# Minibinder variants against a PCRF domain-containing protein

The target was a PCRF domain-containing protein from Nitrospirota, possibly a single domain of it.

Target sequence: MDNEDSNVRQLIGEITALVTALPPALERRAAEIEANGKDSDMVDKLMKGADVMRDSGHVYVTWARHYAGLSEGNTEDINEAEFSV

Starting binder sequence: SDLIRMIRRSRRLIRRLMREVRRRVREAEEAEAAAEEDSRELEEVIFFLSIATSFLSNLEYLLSQLSN

A model of the two together, with the target as the first chain:
Amino acid sequence: MDNEDSNVRQLIGEITALVTALPPALERRAAEIEANGKDSDMVDKLMKGADVMRDSGHVYVTWARHYAGLSEGNTEDINEAEFSV
Amino acid sequence: SDLIRMIRRSRRLIRRLMREVRRRVREAEEAEAAAEEDSRELEEVIFFLSIATSFLSNLEYLLSQLSN
Repeated sequence: MDNEDSNVRQLIGEITALVTALPPALERRAAEIEANGKDSDMVDKLMKGADVMRDSGHVYVTWARHYAGLSEGNTEDINEAEFSV
Repeated sequence: SDLIRMIRRSRRLIRRLMREVRRRVREAEEAEAAAEEDSRELEEVIFFLSIATSFLSNLEYLLSQLSN
């Protein structure tokens, strides 16, 4: 059954996965550019971007889980899914 | 290119989420005369939107750098 709350929760989950994957992807790209010995300014921007997104990503995921849990009151289900999430 | 695709997908999904959340905030603000407690939750959701806006700005900046 599709409804707006279910759609928002699904979007939050997809964004959480992407937000978690982005910092290491940015760092891998920076390492590739650094290995070629070019564009040290881009390497710096990517590494700083990864740090910013990692720190902000934890805040975002915490608020996103809280928002979804306030609608349903099922905060334990989110945590119980897996410790690694 | 895989990184650029990931950034574009993230931007699209965050924009969609923010649009749906903003719609709910507008509906709650129109009803706020009915409950003061809803206004505290609205402040938390508005703060969440500001965090998402910052993420979008960072994603657009990175996309601009990587595309050129």

All structures and binding effects were predicted by computer, not measured.

## 1. Binder positions 13 and 61

The first variant changed leucine 13 to valine and tyrosine 61 to serine. In the first helix, Leu13 had packed against target Glu14 and Ile15; in the second, Tyr61 had grazed target Lys45. Predicted binding matched that of the starting design, which remained the current lead. Val13 kept both partners and Ser61 had none, suggesting that neither larger side chain was essential.

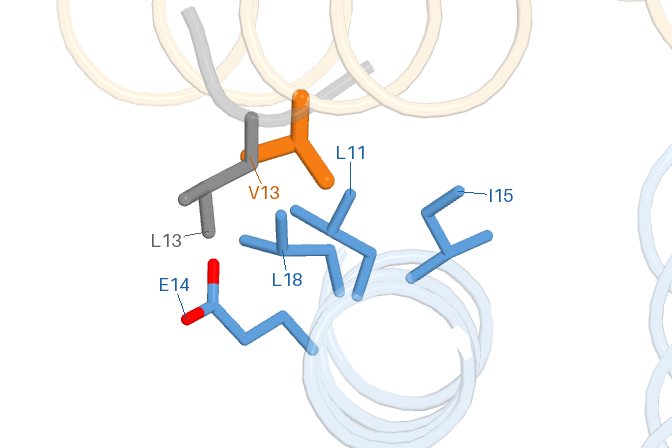
Leucine 13 to valine beside target Leu11, Glu14, Ile15 and Leu18, with the old side chain gray, the new one orange and target residues blue. Here and below, any dashes link polar atoms that lie close in one sampled model; the text follows the consensus of the predictions, so the two can differ.

## 2. Binder positions 3 and 13

Leucine 3 to valine accompanied leucine 13 to valine. First-helix Leu3 had touched target Ala25, Leu26 and Arg29, and Leu13 target Glu14 and Ile15. The binder was predicted to be on par with the current lead. Both valines preserved these contacts, and Val13 added target Leu11, so shorter nonpolar side chains apparently sufficed.

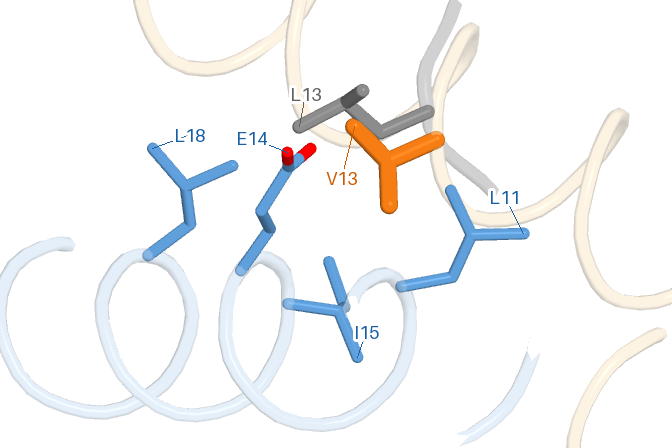
Leucine 13 to valine near target Leu11, Glu14, Ile15 and Leu18.

## 3. Binder positions 39 and 47

The second helix received serine 39 to lysine and phenylalanine 47 to histidine. Ser39 had lacked a steady partner, whereas Phe47 had rested on target Trp63. The computed effect on binding was unfavorable. No reliable pose emerged, although polar histidine might suit the tryptophan ring less well than phenylalanine.

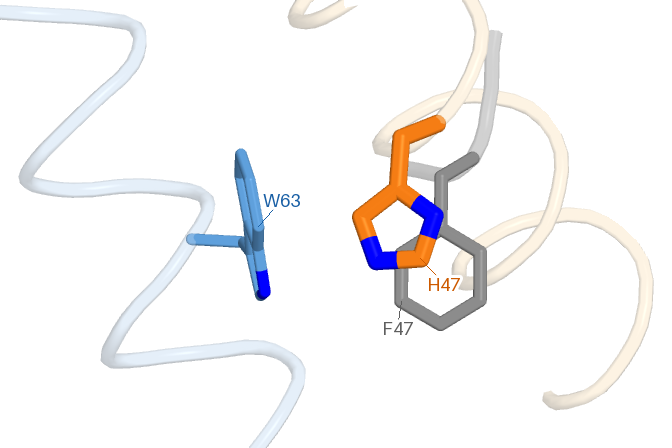
Phenylalanine 47 to histidine beside target Trp63.

## 4. Binder positions 3 and 51

The swaps were leucine 3 to phenylalanine and isoleucine 51 to glycine. Leu3 had met target Ala25, Leu26 and Arg29, and second-helix Ile51 target Val59, Tyr60 and Trp63. No net change in binding was predicted. Phe3 kept the latter two of its partners, while Gly51 lost all three. New packing by binder Met6, Ile7 and Leu66 may have compensated.

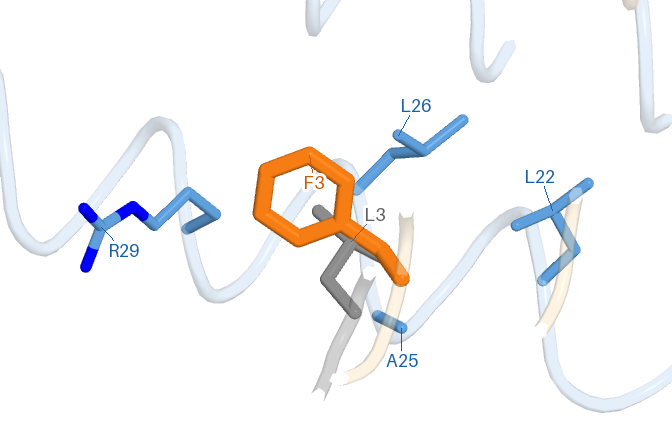
Leucine 3 to phenylalanine near target Leu22, Ala25, Leu26 and Arg29.

## 5. Binder positions 14 and 51

This variant combined isoleucine 14 to valine with isoleucine 51 to glutamine. First-helix Ile14 had touched target Ile15, and Ile51 target Val59, Tyr60 and Trp63. Modelled binding was equivalent to the current lead's. Val14 retained its partner and Gln51 had none, again suggesting that packing at position 51 was dispensable.

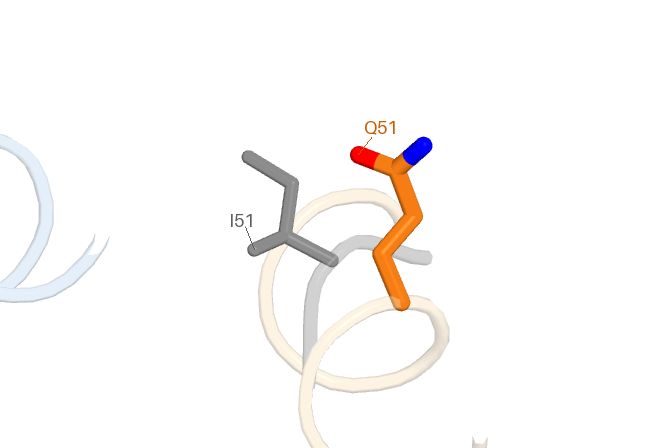
Isoleucine 51 to glutamine, with the old binder overlaid on the new pose and no target residue near enough to draw.

## 6. Binder positions 41 and 48

Glutamate 41 to tyrosine joined phenylalanine 48 to histidine in the second helix. Glu41 had made no steady contact, while Phe48 had lain against target Tyr60, Trp63 and Ala64. The binder was expected to be looser than the current lead. Its placement was uncertain, but a more polar ring may have fitted this aromatic patch poorly.

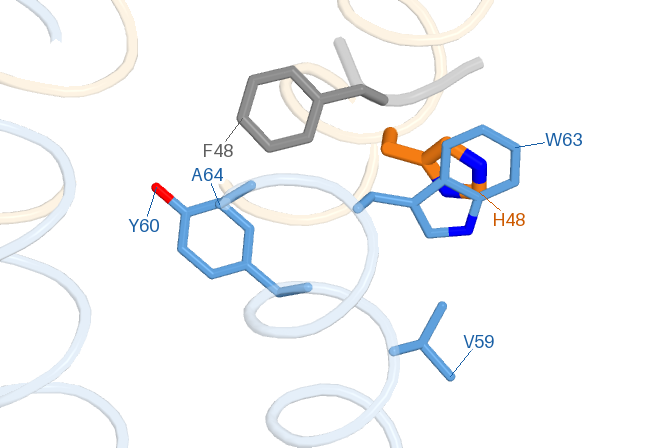
Phenylalanine 48 to histidine, overlaid on the earlier pose, near target Val59, Tyr60, Trp63 and Ala64.

## 7. Binder positions 14 and 58

Isoleucine 14 to valine was paired with asparagine 58 to glutamate. Ile14 had contacted target Ile15, and second-helix Asn58 target Met53. The predicted effect on binding was unfavorable, and the pose could not be trusted. Because variant 5 had tolerated Val14, a charge beside the nonpolar methionine was the likelier cause.

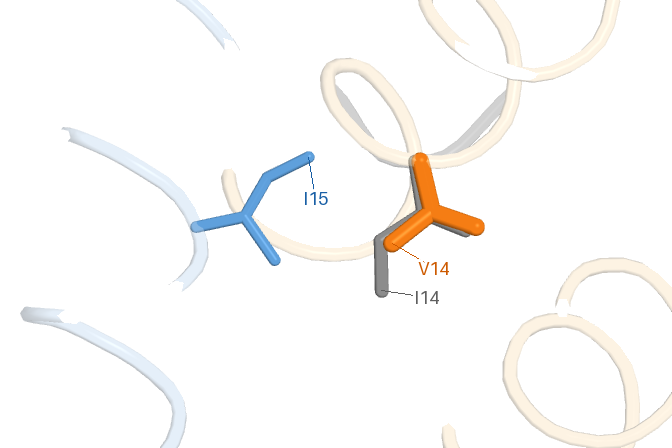
Isoleucine 14 to valine beside target Ile15.

## 8. Binder positions 55 and 62

The second helix took phenylalanine 55 to tryptophan and leucine 62 to valine. Phe55 had packed against target Val19 and Ser56, and Leu62 against target Leu26. The swaps had no net effect on computed binding. Trp55 touched target Val19 and Gly57 and hydrogen-bonded to Ser56, perhaps offsetting the scant contact of the shorter Val62.

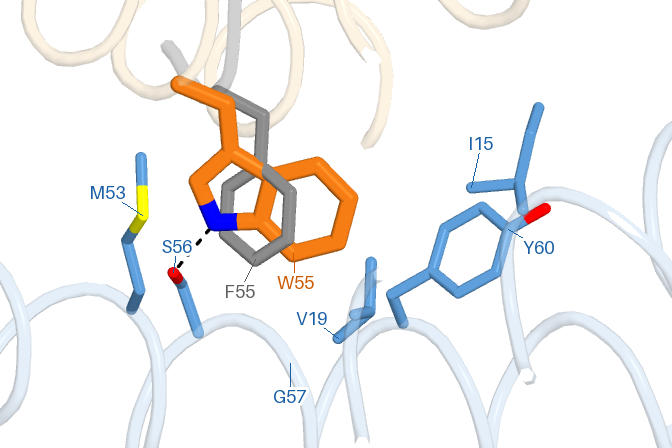
Phenylalanine 55 to tryptophan among target Ile15, Val19, Met53, Ser56, Gly57 and Tyr60.

## 9. Binder positions 13 and 55

Leucine 13 to tryptophan came with phenylalanine 55 to isoleucine. Leu13 had met target Glu14 and Ile15, and Phe55 target Val19 and Ser56. Predicted binding was about equal to the current lead's. Without a dependable pose, however, this was weak evidence that either swap fitted.

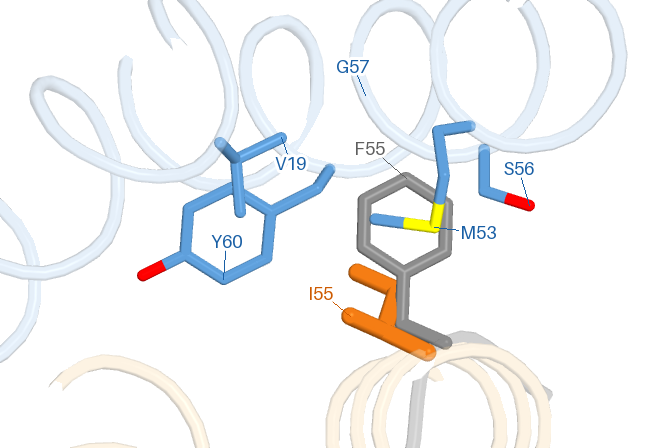
Phenylalanine 55 to isoleucine near target Val19, Met53, Ser56, Gly57 and Tyr60.

## 10. Binder positions 10 and 21

The first helix received serine 10 to leucine and valine 21 to phenylalanine. Ser10 had only brushed target Leu18 and Leu22, and Val21 target Tyr67. The binder was predicted to be far tighter and became the current lead. Leu10 packed against target Ile15, Leu18 and Val19, while Phe21 reached target Val8, Trp63 and Tyr67. The larger nonpolar side chains probably filled two underused hydrophobic sites, though their contributions were not separated.

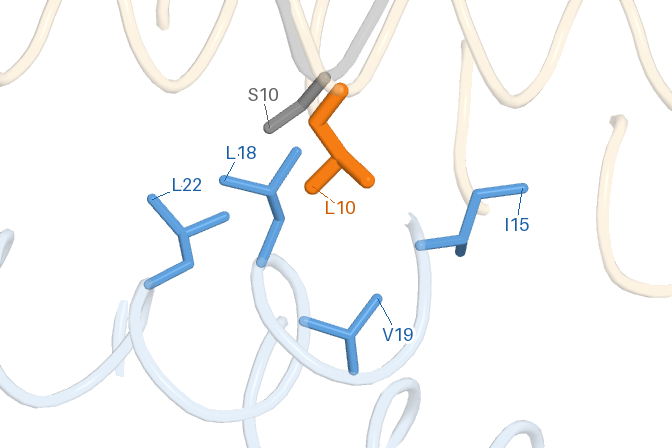
Serine 10 to leucine among target Ile15, Leu18, Val19 and Leu22.

## 11. Binder positions 3 and 34

Leucine 3 to valine was combined with alanine 34 to glutamate. Leu3 had touched target Ala25, Leu26 and Arg29; Ala34, in the loop, had no steady partner. The computed effect on binding was favorable, and this variant became the current lead. Val3 lost target Arg29 and Glu34 gained no partner, so the contacts did not explain the improvement.

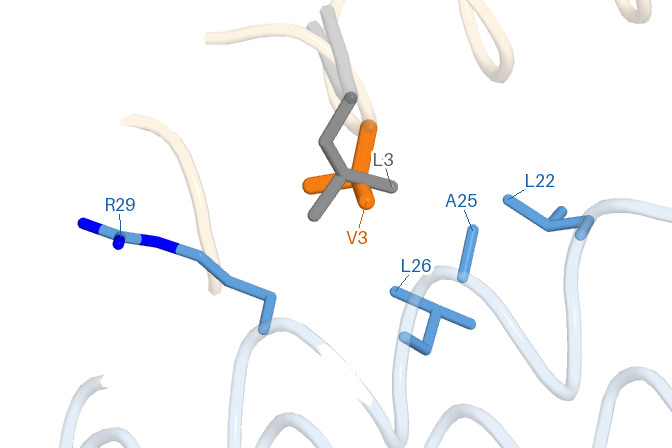
Leucine 3 to valine near target Leu22, Ala25, Leu26 and Arg29.

## 12. Binder positions 14 and 58

The swaps were isoleucine 14 to valine and asparagine 58 to phenylalanine. Ile14 had touched target Ile15, while Asn58 by now packed against target Val52 and Met53 and hydrogen-bonded to Ser56. Predicted binding was impaired. Val14 shifted to target Tyr60, and Phe58 added target Gly49 but could not make the hydrogen bond, a loss that may have outweighed the extra packing.

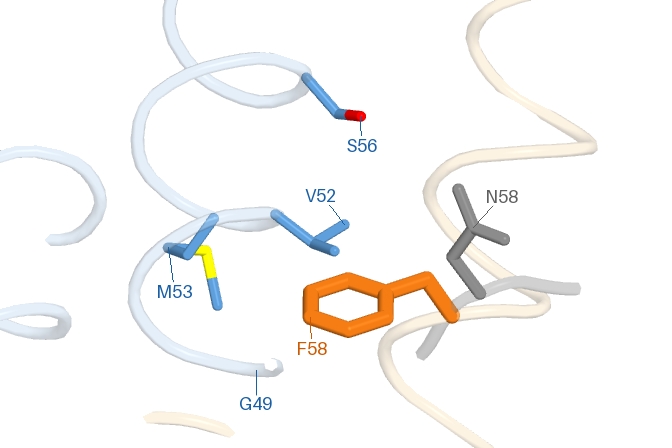
Asparagine 58 to phenylalanine near target Gly49, Val52, Met53 and Ser56.

## 13. Binder positions 11 and 21

The first helix took arginine 11 to methionine and phenylalanine 21 to valine. Arg11 had lacked a steady partner, whereas Phe21 had bridged target Val8, Trp63 and Tyr67. Modelled binding was worse than the current lead's. Neither new residue held a steady contact, suggesting that valine was too short to replace the ring.

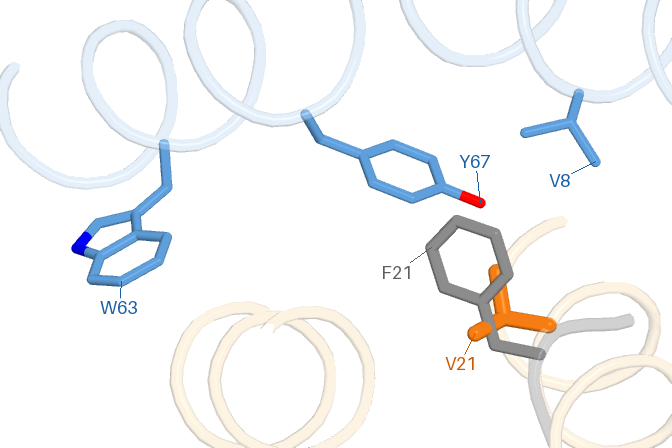
Phenylalanine 21 to valine near target Val8, Trp63 and Tyr67.

## 14. Binder positions 48 and 65

Phenylalanine 48 to lysine accompanied glutamine 65 to methionine in the second helix. Phe48 had packed against target Tyr60 and Trp63, and Gln65 against target Lys45. The binder was expected to be far looser than the current lead. Met65 kept its partner, but Lys48 lost target Tyr60, and binder Phe47 left target Trp63. A charge in the aromatic patch was the probable cause.

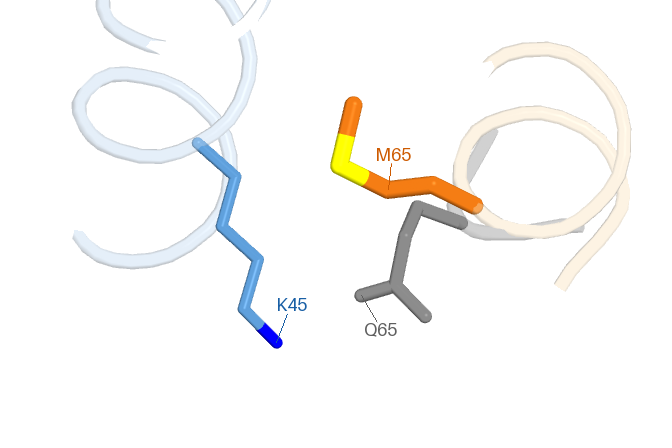
Glutamine 65 to methionine beside target Lys45.

## 15. Binder positions 24 and 44

This variant carried arginine 24 to tyrosine and glutamate 44 to valine. First-helix Arg24 had formed a salt bridge with target Asp5 and a hydrogen bond with Tyr67. Second-helix Glu44 had touched target Leu70 and made a backbone hydrogen bond with Trp63. The predicted effect on binding was neutral. Tyr24 lost both partners, but Val44 packed against target Trp63, Tyr67 and Leu70, possibly balancing the lost polar bonds.

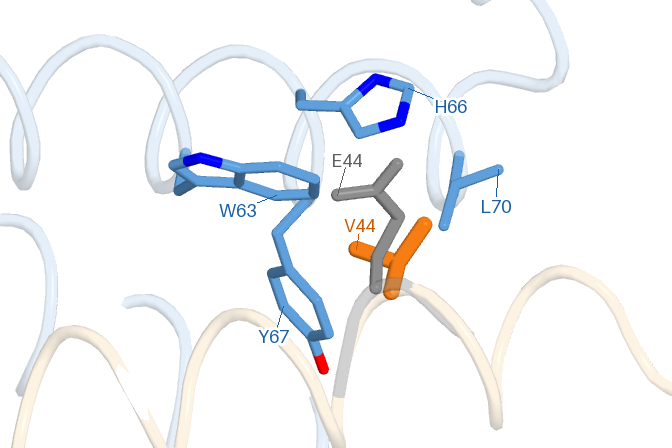
Glutamate 44 to valine near target Trp63, His66, Tyr67 and Leu70.

## 16. Binder positions 9 and 33

Arginine 9 to leucine was paired with alanine 33 to glycine. First-helix Arg9 had formed a salt bridge with target Glu14 and touched Leu18; Ala33, in the loop, had no steady partner. Predicted binding was enhanced, making this variant the current lead. Leu9 kept only target Leu18, Gly33 gained no partner, and binder Glu44 acquired a hydrogen bond to target His66. That bond or a better nonpolar match at position 9 may have helped.

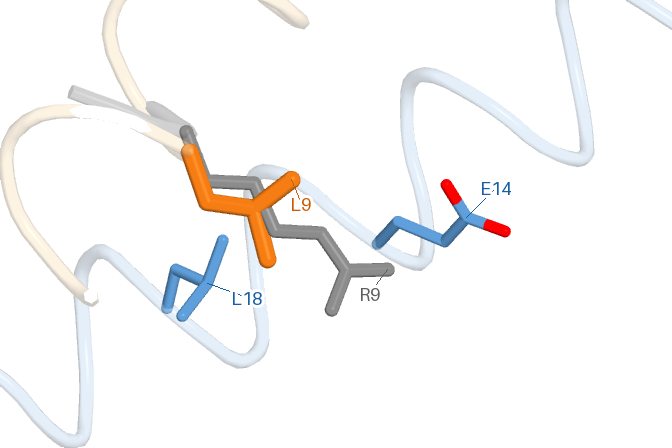
Arginine 9 to leucine beside target Glu14 and Leu18.

## 17. Binder positions 48 and 58

The swaps were phenylalanine 48 to leucine and asparagine 58 to tyrosine. Phe48 had touched target Tyr60 and Trp63, and Asn58 target Val52, Met53 and Ser56. Computed binding was worse than the current lead's. Leu48 added target Ala64 and Tyr67, while Tyr58 added target Gly49 but lost the hydrogen bond to Ser56. Losing that bond or the ring at position 48 could have been responsible.

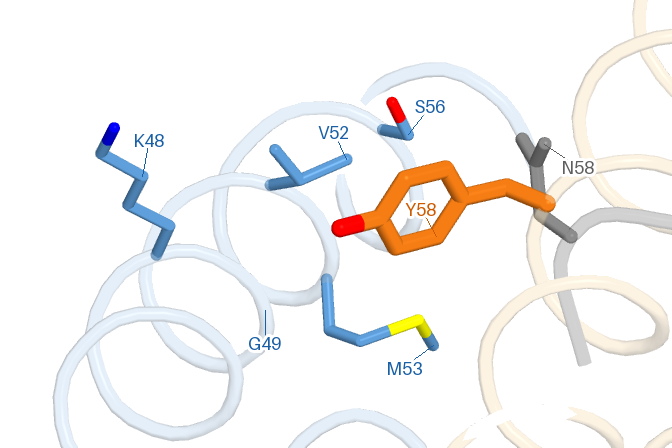
Asparagine 58 to tyrosine near target Lys48, Gly49, Val52, Met53 and Ser56.

## Final design and target preferences

Variant 16 was the best design, carrying the swaps of variants 10, 11 and 16. Its interface was modelled confidently, and its predicted binding far exceeded the starting design's.

Final binder sequence: SDVIRMIRLLRRLIRRLMREFRRRVREAEEAEGEAEEDSRELEEVIFFLSIATSFLSNLEYLLSQLSN

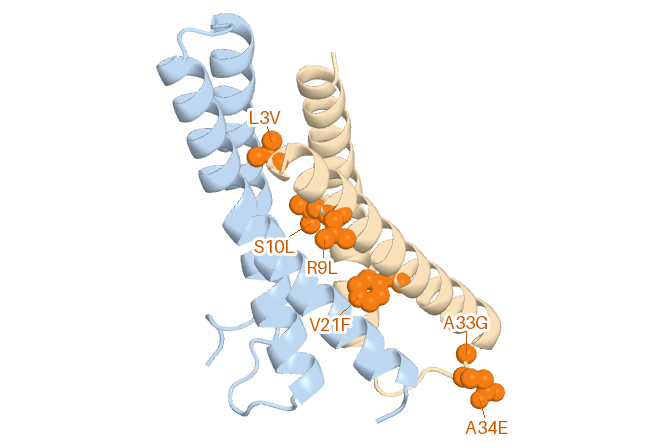
The final complex, with the target pale blue, the binder pale orange and side chains that differ from the start as orange spheres.

The predictions favored nonpolar coverage of two target surfaces. Binder Met6, Leu9, Leu10, Leu13 and Leu17 lined the helix bearing target Leu11, Ile15 and Leu18, while binder Phe21, Phe47 and Phe48 gathered around target Trp63. The largest gain came with leucine at binder position 10 and phenylalanine at 21 together.

Binder position 58 appeared to need a small, neutral side chain able to hydrogen-bond to target Ser56, since variants with glutamate, phenylalanine or tyrosine there all fared worse. Binder positions 3, 13 and 51 were more tolerant, and neither starting salt bridge appeared essential. Although swaps were always paired, the predictions argued against shrinking binder Phe21, replacing Phe47 with histidine, or replacing Phe48, especially with lysine.